The starting design was a 78-residue minibinder that laid its third helix against an SCP2 domain-containing protein from Halobacillus yeomjeoni.

Target sequence: MVDFVYDWVTQVNDRNDLLPIWRERNLDLVLQTEHQSVNVAIDHSGVSLRPSQKDEAIFLKAPEDIIEELLRGEKKLTSISSNNCHIEGAYNHILFVESLLFLSSK

Starting binder sequence: NEPRFRWRSERSFRDYAREFLDEGEFEEFSRKYDAIMDLLERAEDNGASAFEIMLLYLRLARLFDEIMRRIERRRRRQ

The predicted pose of the binder on its target:
Amino acid sequence: MVDFVYDWVTQVNDRNDLLPIWRERNLDLVLQTEHQSVNVAIDHSGVSLRPSQKDEAIFLKAPEDIIEELLRGEKKLTSISSNNCHIEGAYNHILFVESLLFLSSK
Amino acid sequence: NEPRFRWRSERSFRDYAREFLDEGEFEEFSRKYDAIMDLLERAEDNGASAFEIMLLYLRLARLFDEIMRRIERRRRRQ
Repeated sequence: MVDFVYDWVTQVNDRNDLLPIWRERNLDLVLQTEHQSVNVAIDHSGVSLRPSQKDEAIFLKAPEDIIEELLRGEKKLTSISSNNCHIEGAYNHILFVESLLFLSSK
Repeated sequence: NEPRFRWRSERSFRDYAREFLDEGEFEEFSRKYDAIMDLLERAEDNGASAFEIMLLYLRLARLFDEIMRRIERRRRRQ
């Protein structure tokens, strides 16, 4: 899991058109499978893999293949059945995370 | 049944908002939400740039922020 999350972080940091918008958020995104957890920090320095400092963390728990689909922008986060994906956060933060996942590969 | 994280869906938010907003406010919120979602759907279908789509996501997020602040003010007064 960490390998394709790291590749995705690199891709996000190369989005010169969108990164200025995304990095204005001071959020942590926690990606979880049954066996692994990866913390993604979004702040003014960009997007990075680091331990959570979370004041406004969003938690996403799903099977690894669903997380990979989301990171590839193949499906929107809010379009996935709740049986396959569990997310916790305010809806405006969930929409922000969806934009980050969905648009980074566009 | 194992405890599960609950996510806040647009549908769950509508049910919550209806409890605290009056009818006119809820209709205003619904109109704005539906208009932005229509724009988003059309932008995706017409191949709008990622930046244009991002701006629509920002509008939608700001709508939810505004409505949530209004609901919270009402809850405190009750």

Along that helix, binder F51, M54 and L58 met a hydrophobic patch around target L18 and I21, while binder L60 and F64 rested on target L95. Binder Y57 and D65 hydrogen-bonded to target E98 and N92, respectively. From the second helix, binder E44 formed a salt bridge with target K76, and the binder's N-terminal loop reached target I87 and Y91. All structures and outcomes here were computed rather than measured.

## Variant 1: S9P+A61I

Binder S9, in the loop, only grazed target Y91, and binder A61, in the third helix, hardly reached target N92. Once S9P+A61I was introduced, the predicted interaction strengthened, and this became the working design.

Binder P9 settled against target S82, and binder I61 against target L95 and F96. Binder W7 gained target I94, although binder E10 left target Y91. Isoleucine may have filled a hydrophobic gap and proline may have steadied the loop, but their contributions were not separated.

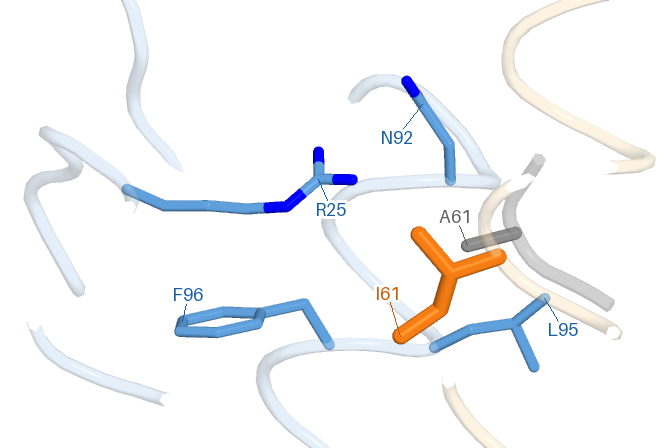
A61I beside target R25, N92, L95 and F96, with the old side chain gray, the new one orange and target residues blue. Here and below, any dashes link polar atoms that lie close in one sampled model; some don't hold up in repeat predictions, and the text doesn't count them.

## Variant 2: R6L+I61F

Binder R6, in the loop, lay against target E88, and binder I61 against target L95 and F96. With R6L+I61F, the complex was predicted to form far less readily, so neither swap was kept.

Both new residues retained those partners, leaving the drop unexplained by contacts alone. A rigid ring at position 61 may have fitted poorly, though the loop swap could also have contributed.

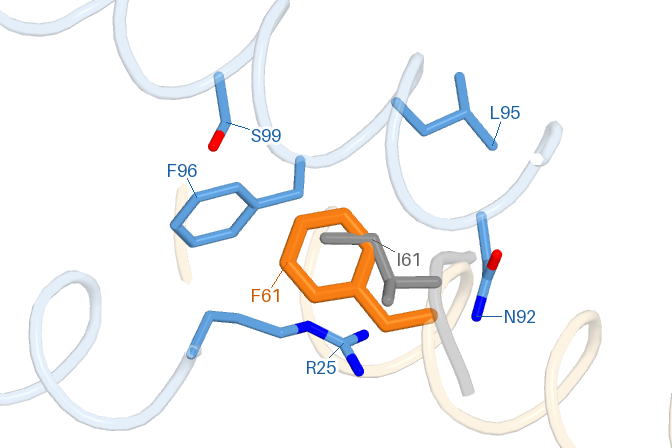
I61F beside target N92, L95, F96 and S99.

## Variant 3: A50S+M54I

In the third helix, binder A50 skimmed target R15, L18, L103 and K106, while binder M54 nestled among target L18, I21, W22, S99 and L103. Modelled engagement with A50S+M54I was reduced relative to the working design, which stayed unchanged.

Binder S50 had no lasting contact, and the pose shifted. Binder I54 gained target D17 but lost target W22 and S99. A branched side chain probably could not reach where flexible methionine had.

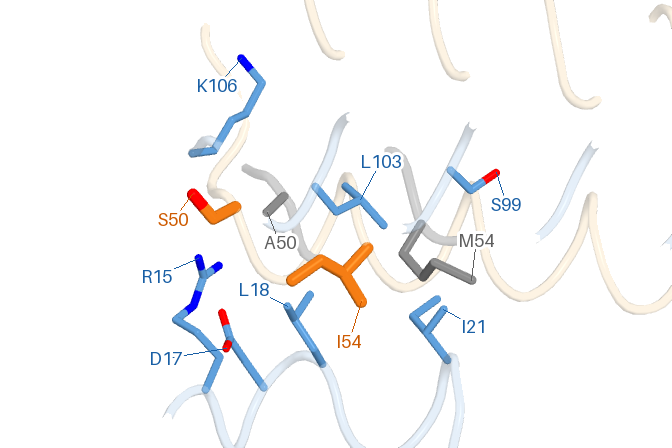
M54I and A50S near target D17, L18, I21, S99 and L103.

## Variant 4: R6I+W7Y

Binder R6 touched target E88. Its neighbour W7 lay against target I87, Y91 and I94 and shared a backbone hydrogen bond with target G89. The model suggested that R6I+W7Y left affinity about where it was, and the pair was not adopted.

Binder I6 touched target H86 and E88. Binder Y7 kept tryptophan's packing partners without that backbone bond, suggesting that a smaller aromatic could serve here.

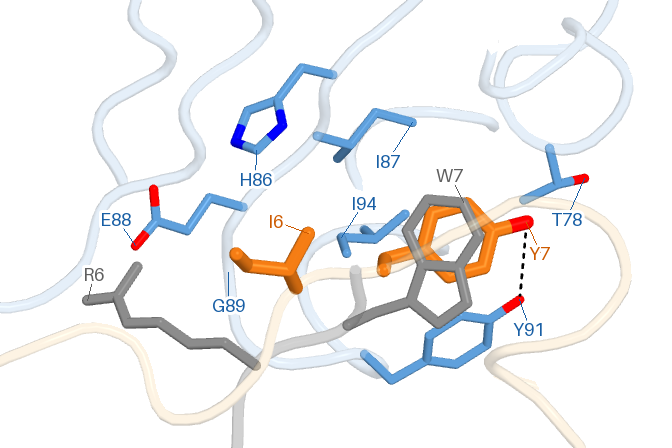
W7Y and R6I near target H86, I87, E88, Y91 and I94.

## Variant 5: F51Y+F64R

On the third helix, binder F51 covered target L18 and I21, and binder F64 covered target Y91, N92 and L95. F51Y+F64R was predicted to be strongly detrimental to binding and was dropped.

The variant could not be placed reliably, so its contacts were unknown. Both swaps made hydrophobic contact residues more polar, and burying a hydroxyl or a charge may have been costly.

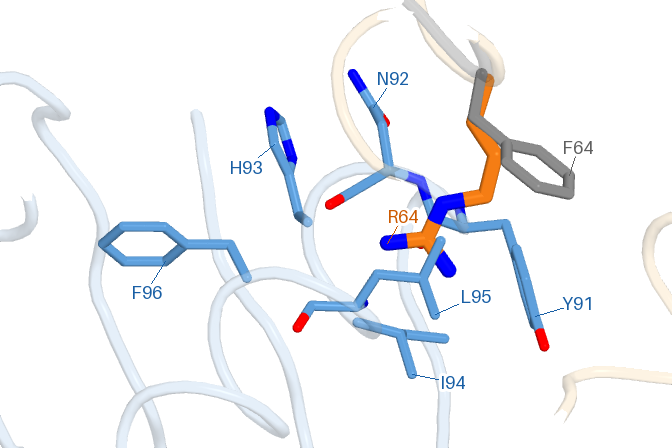
F64R, with the variant laid onto the earlier design's pose, near target Y91, N92 and L95.

## Variant 6: R6T+W7Y

Binder R6 again started on target E88, and binder W7 on target I87, Y91 and I94, with its backbone bonded to target G89. After R6T+W7Y, the predicted interaction persisted essentially unaltered, and the working design stood.

Binder T6 touched target H86. Binder Y7 met target T78 and I87 and hydrogen-bonded to their backbones, while binder F13 gained target T78 and L95. The loop apparently exchanged one arrangement for another of similar value.

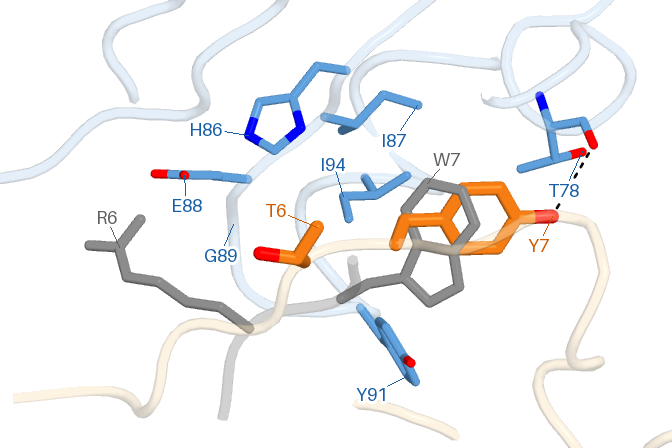
W7Y and R6T near target T78, H86, I87 and E88.

## Variant 7: R6Y+L60Y

Binder R6 contacted target E88, and binder L60, in the third helix, contacted target L95. With R6Y+L60Y, the complex was expected to form much less readily, and the pair was discarded.

Binder Y6 moved to target G89 and A90, while binder Y60 stayed on target L95. These contacts offered no clear cause, although a bulky, hydroxyl-bearing ring may have suited leucine's hydrophobic site poorly.

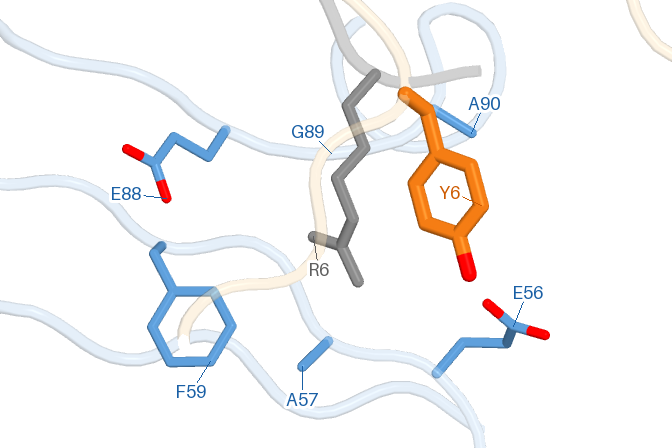
R6Y near target F59, E88, G89 and A90.

## Variant 8: Y57K+F64H

Binder Y57 hydrogen-bonded to target E98 and leaned on it and target S99. Binder F64 lay over target Y91, N92 and L95. Computed engagement with Y57K+F64H fell far below that of the working design, which was retained.

No dependable pose emerged. Replacing large aromatics with lysine and the smaller, more polar histidine plausibly undermined the third helix's packing, but neither swap could be blamed alone.

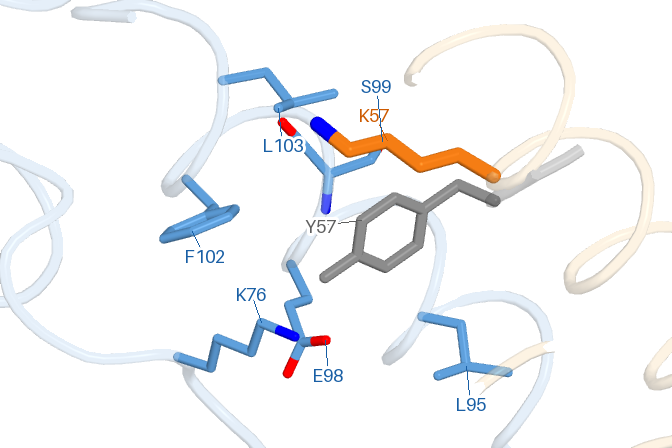
Y57K, with the variant laid onto the earlier design's pose, near target E98, S99 and F102.

## Variant 9: R6Y+D65E

Binder R6 touched target E88, while binder D65 made a salt bridge with target R25 and a hydrogen bond to target N92. R6Y+D65E left modelled affinity roughly unchanged and was not carried forward.

Binder Y6 stayed on target E88, and binder E65 preserved both polar links, presumably because it kept the carboxylate. The tolerance of R6Y here pointed toward L60Y as the likelier problem in variant 7.

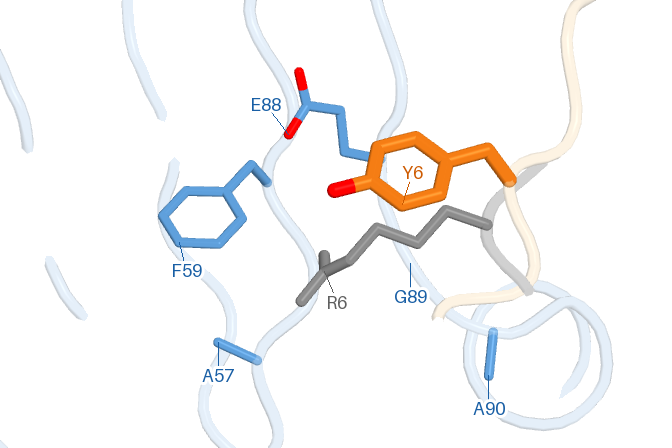
R6Y beside target E88, G89 and A90.

## Variant 10: E44Y+I53V

Binder E44 paired with target K76 and rested on target F102, while binder I53, in the third helix, touched target L103. Applied to this binder, E44Y+I53V was predicted to harm binding greatly and was set aside.

Binder Y44 kept target F102 but lost the salt bridge, and binder V53 touched target F102 and L103. The pose shifted, separating binder F51 from target I21 and binder M54 from target W22. Losing the charge pair, shortening position 53, or both may have unseated the helix.

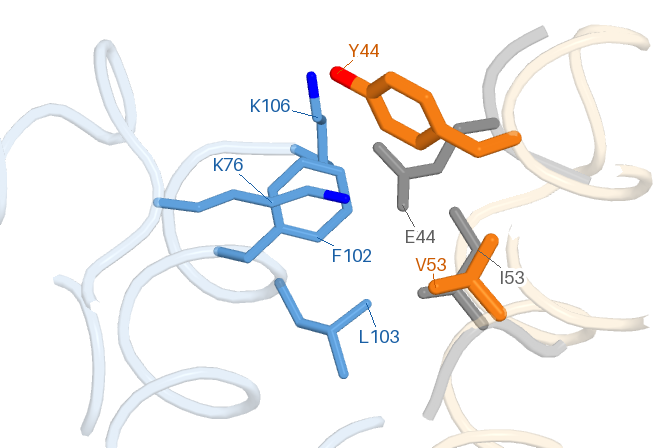
E44Y and I53V near target K76, F102 and L103.

## Variant 11: A50V+I53F

Binder A50 sat at the fringe of target R15, L18, L103 and K106, and binder I53 lay on target L103. Once A50V+I53F was introduced, the predicted interaction weakened sharply, so the working design remained.

Binder V50 reached target K106, and binder F53 switched to target F102. Binder F51 and M54 again lost target I21 and W22, respectively. The added bulk may have propped this end of the helix away from the hydrophobic patch.

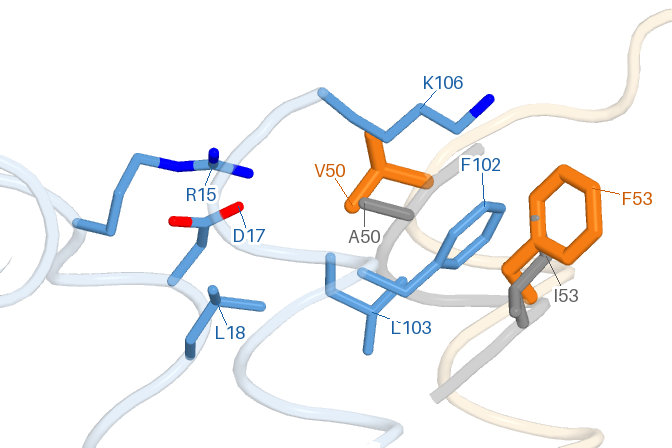
A50V and I53F near target L18, F102, L103 and K106.

## Variant 12: R8N+M54Q

Binder R8, in the loop, only brushed target E88, whereas binder M54 sat among target L18, I21, W22, S99 and L103. With R8N+M54Q, the complex was predicted to form far less readily, and both swaps were dropped.

Binder N8 grazed target Y91. Binder Q54 hydrogen-bonded to the backbone of target D17 but lost target I21 and S99. Glutamine resembles methionine in length, yet its polar amide probably suited this greasy site poorly.

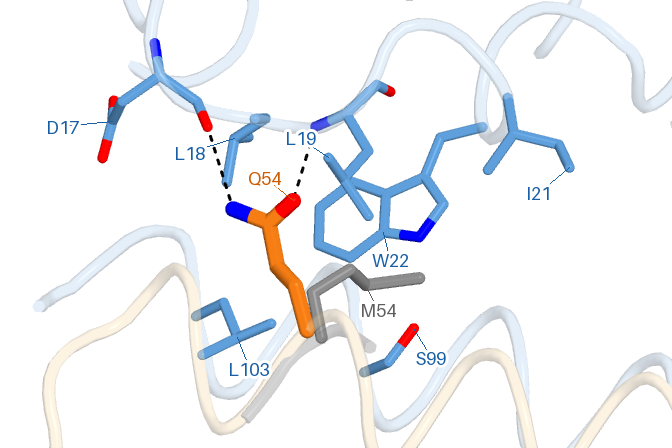
M54Q among target D17, L18, I21, W22 and L103.

## Variant 13: R6Q+F13L

Binder R6 rested on target E88, and binder F13, in the first helix, on target Y91. Predicted engagement improved with R6Q+F13L, and both swaps joined the working design.

Binder Q6 hydrogen-bonded to target H86, and binder L13 touched target Y91 and L95. Binder R4 gained target F59, while binder W7 lost target Y91 and binder E2 met the like-charged target E56. The new hydrogen bond and packing may together have outweighed those costs.

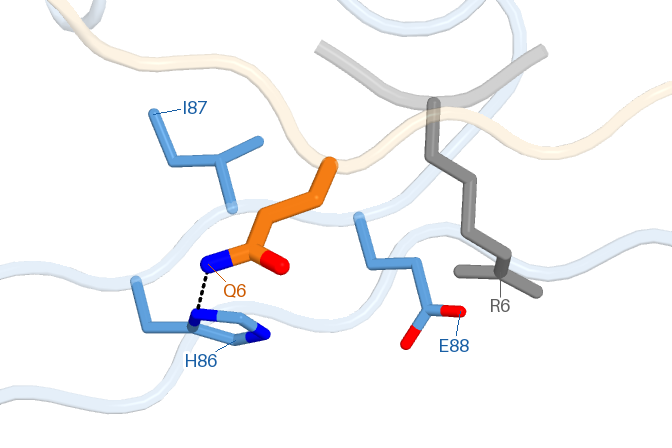
R6Q, with the old binder laid onto the new pose, beside target H86, I87 and E88.

## Variant 14: Y16W+R73E

Binder Y16, in the first helix, lay against target Y91, while binder R73, late in the third, had no lasting target contact. The model suggested that Y16W+R73E lowered affinity, so it was not kept.

Neither new residue held a target contact, and binder Q6 lost its hydrogen bond to target H86. The larger tryptophan may have disturbed the loop, although an indirect effect of the charge reversal remained possible.

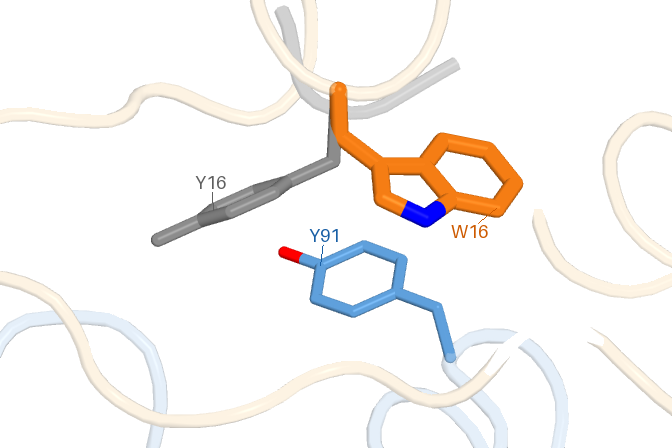
Y16W beside target Y91.

## Variant 15: F5N+L58F

Binder F5, in the loop, covered target A90 and Y91 and shared a backbone hydrogen bond with target G89. Binder L58 touched target I21. F5N+L58F was predicted to be detrimental to binding and was discarded.

Both replacements only skimmed those partners, and the backbone bond disappeared. Asparagine probably offered too little surface to anchor the loop, and the larger ring at position 58 may have been a poorer match in shape.

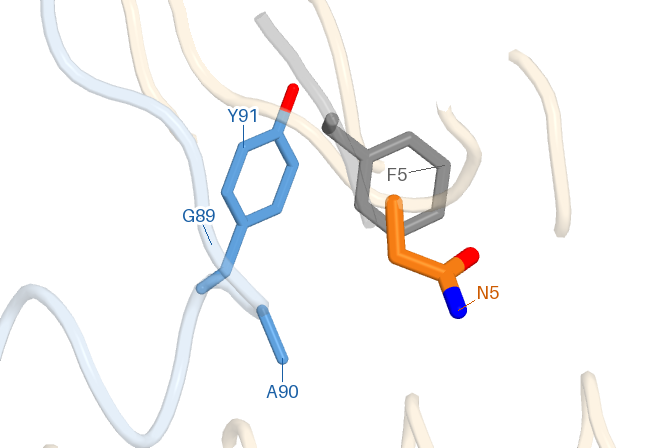
F5N beside target G89, A90 and Y91.

## Variant 16: Y16W+A50V

Binder Y16 contacted target Y91, and binder A50 lightly met target R15, L18, L103 and K106. Once Y16W+A50V was introduced, the predicted interaction weakened greatly, and the pair was rejected.

Binder W16 again lost target Y91, while binder V50 pressed on target L18, L103 and K106. The steeper fall than in variant 14, together with variant 11, suggested that valine crowded this site despite its added contacts.

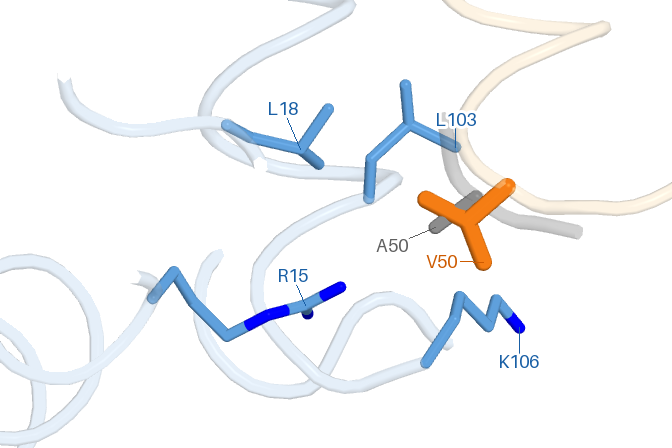
A50V near target R15, L18, L103 and K106.

## The final design

The best design overall was variant 13, carrying S9P+A61I+R6Q+F13L. It was predicted to bind better than the start, with a confidently modelled interface.

Final binder sequence: NEPRFQWRPERSLRDYAREFLDEGEFEEFSRKYDAIMDLLERAEDNGASAFEIMLLYLRLIRLFDEIMRRIERRRRRQ

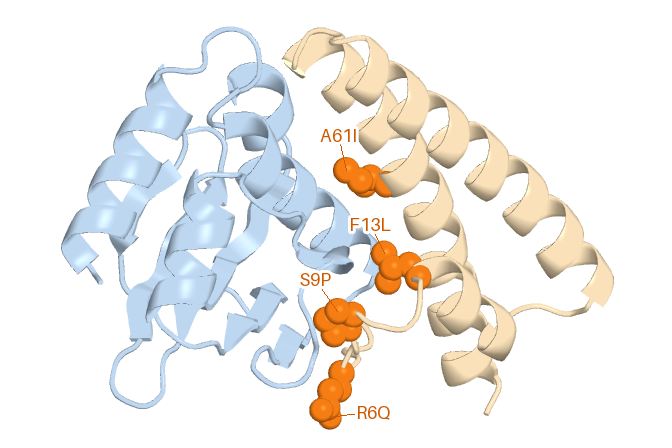
The whole final complex, with the target pale blue, the binder pale orange and side chains that differ from the start as orange spheres.

The predictions favored a hydrophobic helical face, with binder F51, flexible M54 and L58 on the patch around target I21, binder I53 on target L103, and aliphatic binder L60 and I61 plus aromatic F64 around target L95. Binder E44, Y57 and D65 supplied polar links to target K76, E98 and R25, respectively, and glutamate also served at position 65.

Around target H86 to Y91, the favored binder had aromatics at positions 5, 7 and 16, glutamine at 6, proline at 9 and leucine at 13. Position 6 accepted varied side chains, and position 7 accepted tyrosine.

Because swaps came in pairs, lessons about single positions remained inferences. The predictions argued against enlarging binder A50 or Y16, putting rings at positions 53, 58, 60 or 61, replacing M54, removing the charge of E44, or making the binder's hydrophobic contacts polar.